Side-chain changes in a nanobody modelled against 6-carboxy-5,6,7,8-tetrahydropterin synthase

A protein surface that mixes charged side chains with aromatic and aliphatic ones poses a chemical problem: a binder has to cover the nonpolar groups without leaving the polar ones stripped of water and short of partners. Here that surface, made largely of helices and loops, belongs to 6-carboxy-5,6,7,8-tetrahydropterin synthase from Jeotgalicoccus, and the binder is a nanobody (VHH). All structures and effects on binding are computed predictions, and none has been measured.

The target sequence, which may be one domain of the enzyme, is MNINDVKPPAEFKYFEEQVTIHKHFSFICDNRIFFSNTAFKDLKNHHYSFSIEISSPVNALGLATDFHLIDKIYDEEIGIKLDNCLLNETLPEMNTTAENISYWLFEELSARLPENDVLLKVTLYENPRQGVTITKQMTLHKFT

The starting nanobody is EVQLVESGGGLVQAGGSLRLSCVASGITYDLPMMAWYRQPPGNERDWVATIGPFTILYADSVKGRFTVSRDNAKNTLYLQMNSLEPEDTATYYCWDKLLGIWGQGTLVTVSS

Folding the sequences together gives this model.
């Protein structure tokens, strides 16, 4: 049998639950990070990467959320503020630490995902050896 | 426990305006992500607008006509609806994205 001879199955759906889908992104940017009003570190042409985990329902065709939709959200609405940017200029007025960037990524991605997709986790790697994770539970602010 | 209660729906002529309110009780988070959805009679629920910590997003069908806002002192989410059309007729729901809870809905009817 050649792959070109393959026909649609009689039944598309076998697994009827949620799955966790994963995506990984990277960007190169400039960033000034402050340790006090006068102490700072400059990162030039710095490579960040991050991973996301999304809980997504499997539809009647056996498909979770289309990875291309997630790529489009990143490319058109989020990555344009990160890649080849000065983060201090393009992100909210904040100290652009890995912690704050991770939170910003979490909220911006979560706002744009389809209703039935739940963003579970963002992990931003400042470099290959260290990173920061923001989970959905951490963003449930119960500060009173 | 968090509860969401919508109000402000009613009958309005095409071209008119309404302001919907969603009063939230038991809210304990500082930067809520909330949304408006609507369900036209006999149809699926459609997303209308989302307000989050950094940005506000609108469905294409309501851009320029609807404005979402919030007053954190009153724990209230608003939807200002201008230039209403018969196609805007629906039950409008507020929704807390983080907790996944819905209000009971408020009916908006736009007559031609």
């Amino acid at each position: 049998m050649n792959i070109n001879d393959v026909k649609p199955p009689a039944e598309f759906k076998y697994f009827e639950e949620q799955v966790t889908i994963h995506k990984h992104f990277s960007f190169i940017c400039d960033n000034r990070i402050f340790f006090s009003n006068t102490a700072f570190k400059d990162l030039k042409n710095h490579h960040y990467s991050f991973s996301i985990e999304i809980s997504s329902p499997v539809n009647a065709l056996g498909l979770a959320t289309d990875f291309h939709l997630i790529d489009k959200i990143y490319d058109e609405e989020i990555g344009i503020k990160l890649d080849n940017c000065l983060l201090n200029e393009t992100l909210p007025e904040m100290n652009t630490t890995a912690e704050n960037i991770s939170y910003w990524l979490f909220e911006e991605l979560s706002a744009r995902l389809p209703e039935n997709d739940v963003l579970l986790k963002v992990t931003l790697y400042e470099n290959p050896r260290q990173g920061v994770t923001i989970t959905k539970q951490m963003t449930l602010h119960k500060f009173t | 426990e968090v509860q969401l209660v919508e109000s402000g729906g009613g009958l309005v002529q095409a071209g008119g305006s309404l302001r919907l309110s969603c009063v939230a009780s038991g809210i304990t988070y500082d930067l809520p992500m909330m949304a408006w959805y609507r369900q036209p009679p006999g149809n699926e629920r459609d997303w209308v607008a989302t307000i989050g910590p950094f940005t506000i997003l609108y469905a294409d069908s309501v851009k320029g006509r609807f404005t979402v806002s919030r007053d954190n002192a009153k724990n209230t989410l608003y939807l200002q609806m201008n230039s209403l059309e018969p196609e805007d007729t629906a039950t409008y729901y507020c929704w807390d994205k983080l907790l996944g809870i819905w209000g009971q809905g408020t009916l908006v009817t736009v007559s031609s």

Residues are numbered sequentially along each chain, without an antibody numbering scheme. At the start, the binder's CDR1 touches target Y103, H141 and the helix running through E107, S110 and A111. CDR2 lies along that helix and extends to target P92. In CDR3, K97 hydrogen-bonds to the target backbone at S110 and L113, while L98 and L99 meet target L140. Each step mutates the running best, initially this design.

If T55K is made in CDR2, binding to the target is likely to be far poorer. Binder T55 only grazes target E108 and R112, and the lysine variant cannot be placed on the target with confidence. A long cation might pair with the glutamate, but it would also approach the arginine, and it may simply not fit. The threonine stays.

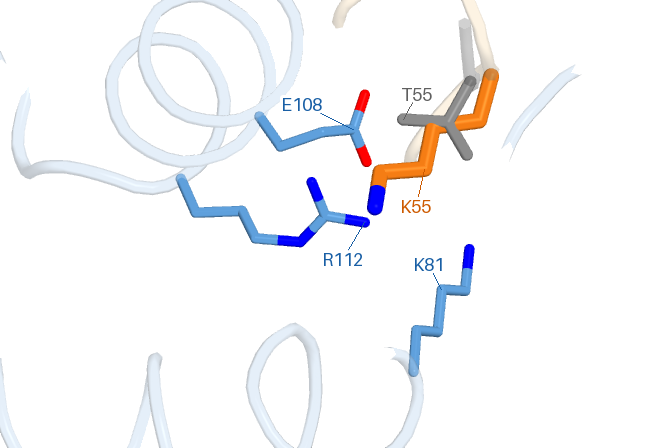
T55K, laid onto the earlier design's pose near target K81, E108 and R112, with the old side chain gray, the new one orange and target residues blue. Here and below, any dashes link polar atoms that lie close in one sampled model; some don't hold up in repeat predictions, and the text doesn't count them.

Predicted affinity after L57Y in CDR2 and L98F in CDR3 stands far below that of the running best. Binder L57 rests against target A111 and R112, and L98 against L140; with both made aromatic, no reliable binding arrangement emerges. Either ring could be too bulky for its site, but the two effects cannot be separated. Both leucines are retained.

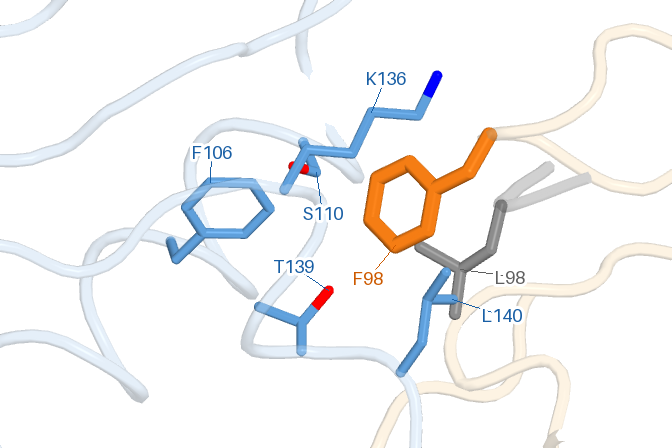
L98F with target F106, S110, K136, T139 and L140.

With L31F in CDR1, the binder is expected to bind about as tightly. The leucine touches target Y103, whereas the phenylalanine finds no consistent partner, and binder Y37 also loses contact with target E115. These contacts appear to contribute little in this design, and the mutation is not kept.

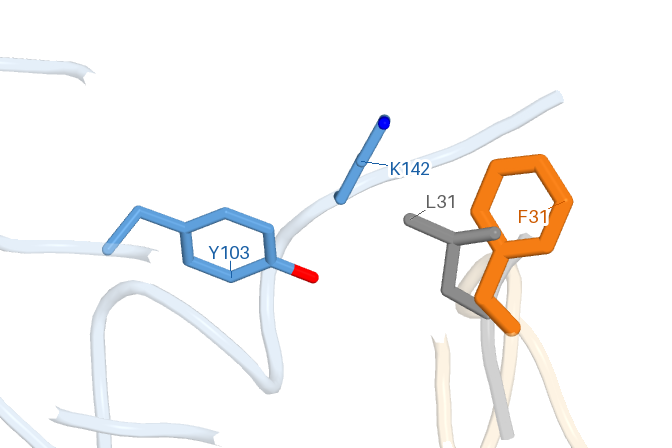
L31F with target Y103 and K142.

On making P53S in CDR2, modelled binding improves over the running best. The proline merely leans against target E107. Serine hydrogen-bonds to Y103 and E107 through its side chain and to E107 through its backbone, which now has the amide hydrogen that proline lacks. Binder F54 adds its own backbone bond to E107 and a contact with target M94, and binder Y29 reaches L140. Supplying donors to the carboxylate is a plausible source of the gain, and P53S is carried forward.

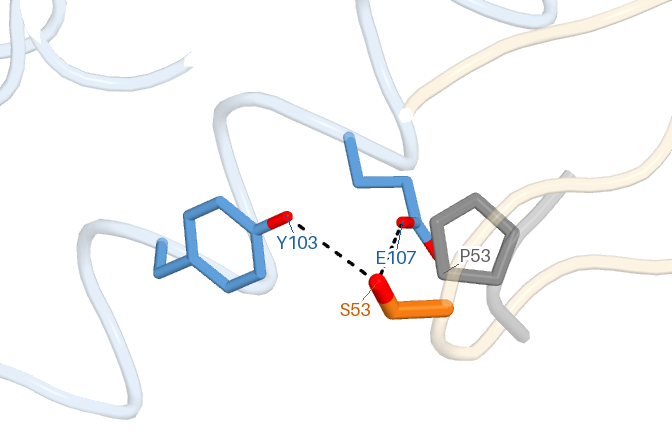
P53S with target Y103 and E107.

When F54V is assessed, the binder is predicted to underperform the running best. The CDR2 phenylalanine spreads across target P92, M94, Y103, W104 and E107, while valine preserves only the backbone bond to E107. The short side chain apparently cannot cover this largely hydrophobic patch, so F54 remains.

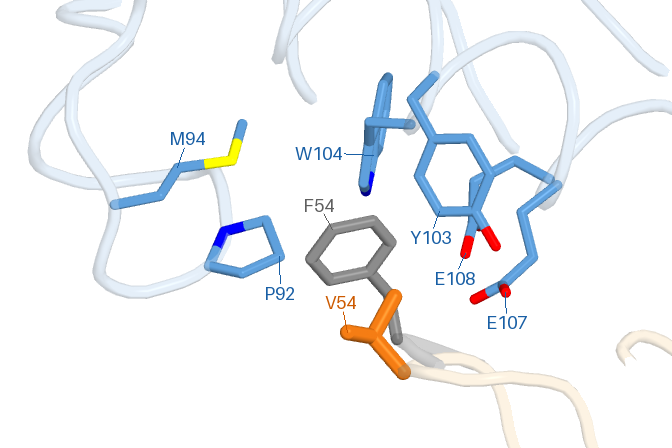
F54V with target P92, M94, Y103, W104, E107 and E108.

The variant with T50M and L57W, both in CDR2, seemingly has about the same computed affinity as the running best. Methionine makes fuller contact with target A111 than threonine does, and tryptophan keeps the leucine's contact with A111 but loses R112. Hydrogen bonds from binder F54 and T55 to E107 also disappear. Gains and losses may cancel, and position 57 can evidently hold a large ring in this setting. Neither mutation is adopted.

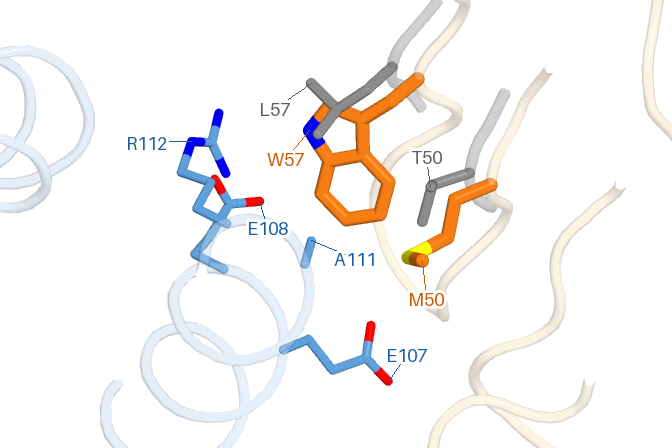
L57W and T50M with target E107, E108, A111 and R112.

If T55R is made, binding is likely to be much poorer. In the running best, which now carries S53, binder T55 hydrogen-bonds to target E107 and E108 and nestles against A111. Arginine, like lysine earlier, leaves the complex without a dependable geometry. Together these results suggest that the position is ill suited to a long cation despite the nearby acids, and T55R is discarded.

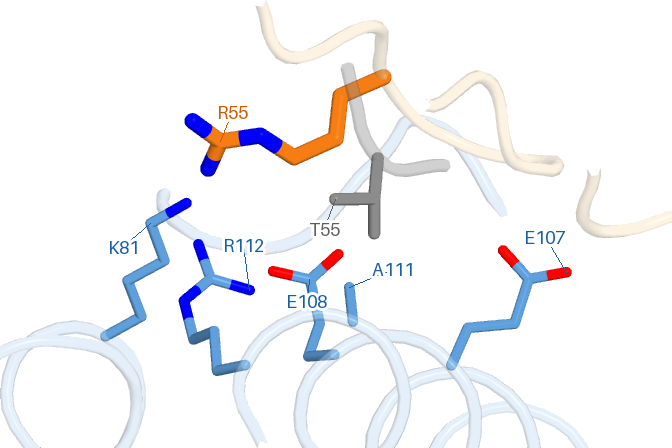
T55R with target K81, E107, E108, A111 and R112.

Predicted affinity after P32I and M33I in CDR1 stands far above that of the running best. Binder P32 only skims the target, whereas I32 settles against E107 and T139. I33 keeps the methionine's contacts with E107 and A111 and adds S110. Elsewhere, binder L98 reaches target F106 and framework W102 reaches E115, although S53 loses its bond to Y103, and F54 loses both its M94 contact and its backbone bond to E107. The branched side chains may seat the loop more snugly against the helix, but neither can be credited alone. Both are carried forward.

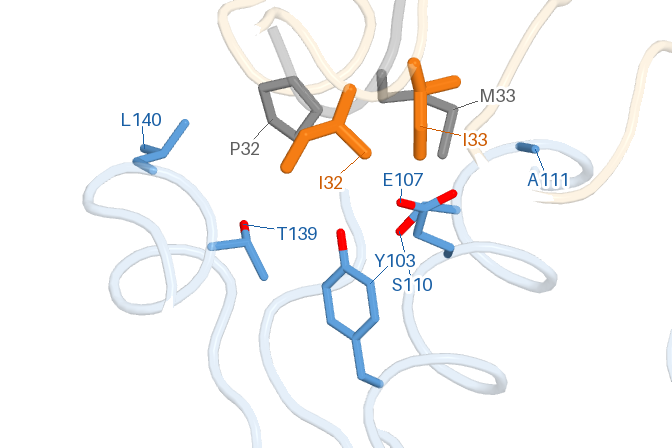
M33I and P32I with target Y103, E107, S110, A111, T139 and L140.

With G52K in CDR2, the binder is expected to bind far less tightly. The glycine lies just within reach of target E107, and the lysine variant yields no trustworthy complex. So close to the helix, a long side chain probably has nowhere to go, even with a complementary charge. The mutation is set aside.

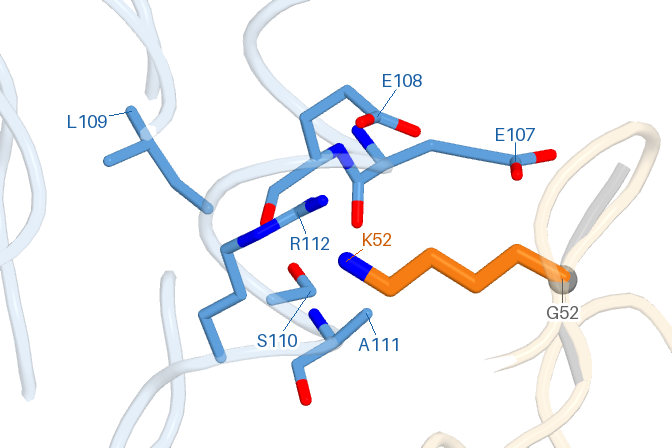
G52K, laid onto the earlier design's pose, beside target residues E107 to R112.

On combining I33V with T55S, modelled binding holds roughly steady versus the running best. Binder V33 retains target A111 but lacks the isoleucine's contacts with E107 and S110. Binder S55 keeps the threonine's hydrogen bond to E108 and adds one to R112. A nonpolar loss may offset a polar gain, and the pair is not adopted.

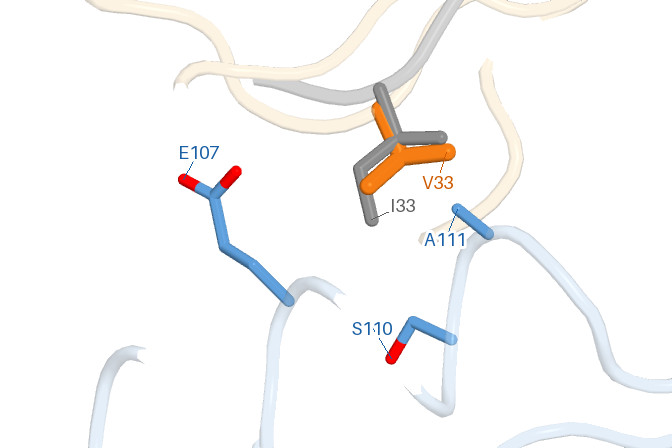
I33V with target E107, S110 and A111.

Assessed alone, T55S gives a binder predicted to outperform the running best. The serine again bonds to both target E108 and R112, where threonine bonds only to E108. A hydroxyl can donate to a carboxylate and accept from a guanidinium group, and removing the methyl may free it to do both. This also suggests that I33V masked the benefit in the preceding step. T55S is carried forward.

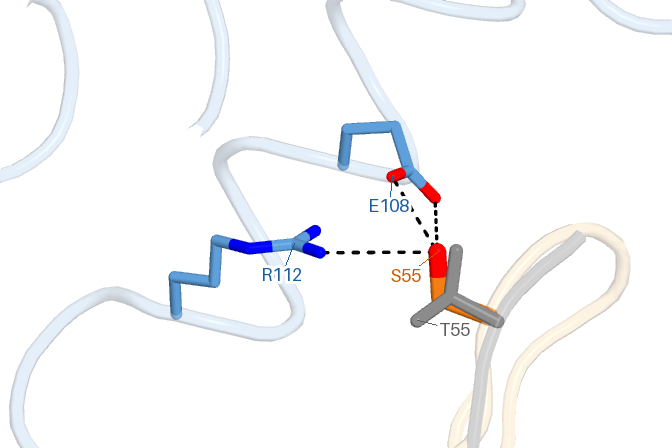
T55S with target E108 and R112.

The D30E variant's computed affinity is seemingly the same as that of the running best. Either acid at this CDR1 position lies against target F143, though with glutamate the neighbouring binder Y29 loses its own contact with that ring. The extra methylene brings no new partner, and the mutation is not kept.

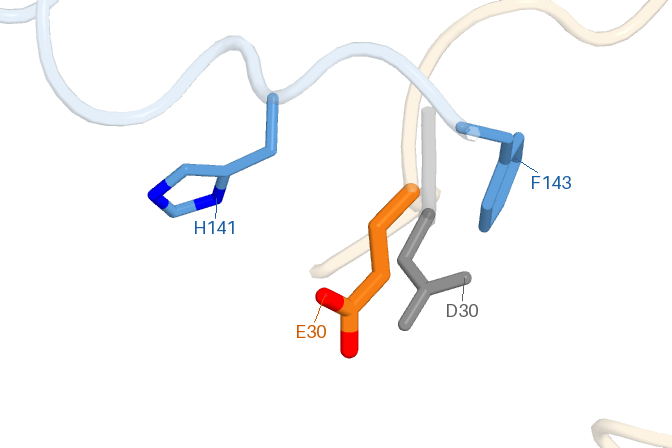
D30E with target H141 and F143.

If D30R, G52T and G100Q are made together, binding is likely to be better. Binder R30 touches target F143, as aspartate does. T52, much shorter than the lysine tried there, gains a hydrogen bond to E108. In CDR3, where G100 has no regular partner, glutamine bonds to the backbone of target E115 and lies against V118. Binder K97 also gains a bond to the E115 backbone and a contact with S110, and F54 extends to E108, while I33 loses S110 and S55 loses its bond to R112. The new polar contacts could explain the improvement, but no mutation is isolated. All three are carried forward.

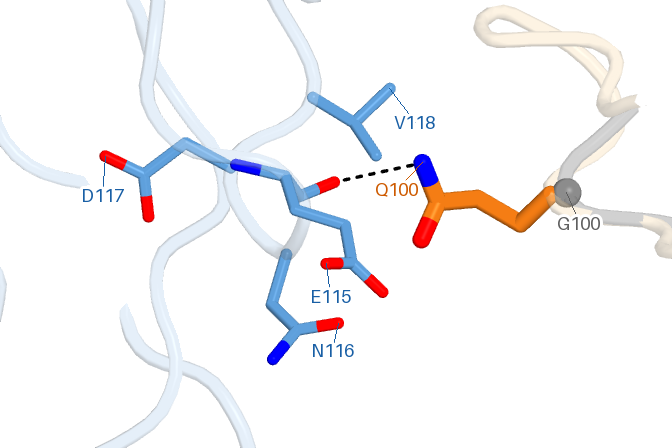
G100Q with target E115, N116, D117 and V118.

Predicted affinity after F54L stands far below that of the running best. The binder's phenylalanine contacts target P92, Y103, W104, E107 and E108; leucine reaches only P92, and the bond from binder T52 to E108 is lost too. As with valine, hydrophobicity alone seems insufficient, pointing to a need for the broad, flat ring. F54 is retained.

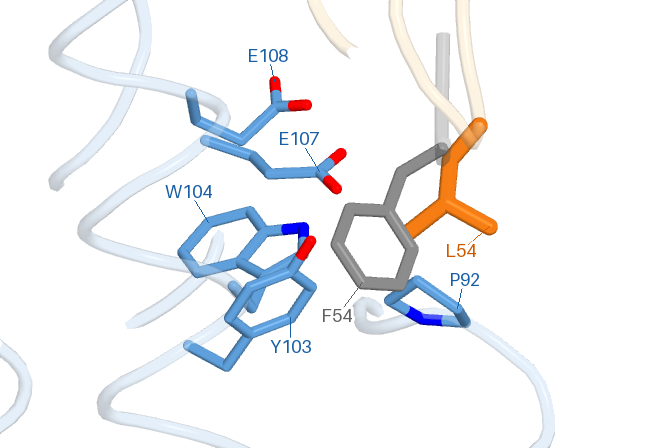
F54L with target P92, Y103, W104, E107 and E108.

With I33V alone, the binder is expected to bind about as tightly. Valine keeps the isoleucine's contacts with target E107 and A111 and also touches S110. Either branched residue appears adequate in this background, and I33 stays.

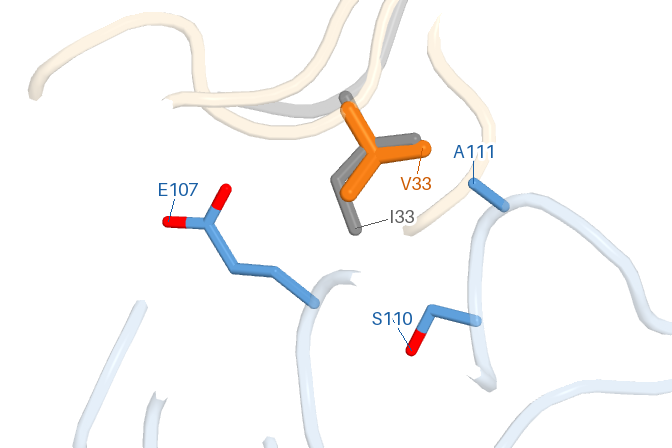
I33V with target E107, S110 and A111.

The best design overall carries D30R, P32I, M33I, G52T, P53S, T55S and G100Q. It has a confidently modelled interface and is predicted to bind far better than the starting nanobody.

Its sequence is EVQLVESGGGLVQAGGSLRLSCVASGITYRLIIMAWYRQPPGNERDWVATITSFSILYADSVKGRFTVSRDNAKNTLYLQMNSLEPEDTATYYCWDKLLQIWGQGTLVTVSS

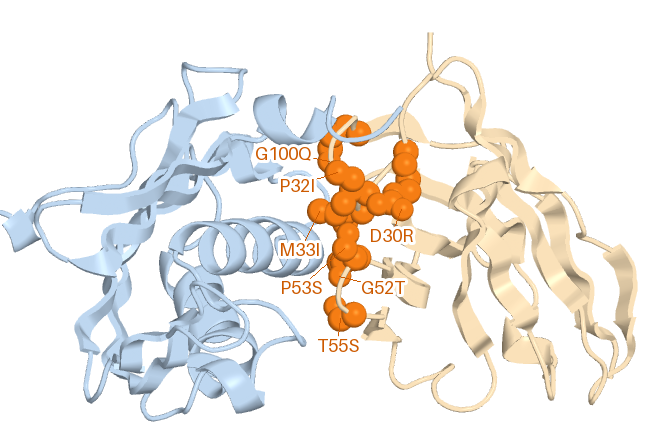
The whole final complex, with the target pale blue, the binder pale orange and side chains that differ from the start as orange spheres.

For this target, the predictions favor a binder built around the helix bearing E107 and E108. In CDR2, they favor small hydroxyl side chains facing these glutamates: serine at 53 and 55, each supported by a single mutation, and threonine at 52, supported only in combination. Between them, position 54 is best served by phenylalanine over target P92, Y103 and W104. In CDR1, branched aliphatic residues at 32 and 33 suit the surface formed by target E107, A111 and T139, while positions 30 and 31 appear more forgiving. In CDR3, the favored design offers K97 and Q100 as donors to the backbone of the target loop from L113 to D117, and L98 against F106 and L140, although none of these is tested alone. The predictions argue against lysine at 52, lysine or arginine at 55, valine or leucine at 54, and the pairing of Y57 with F98.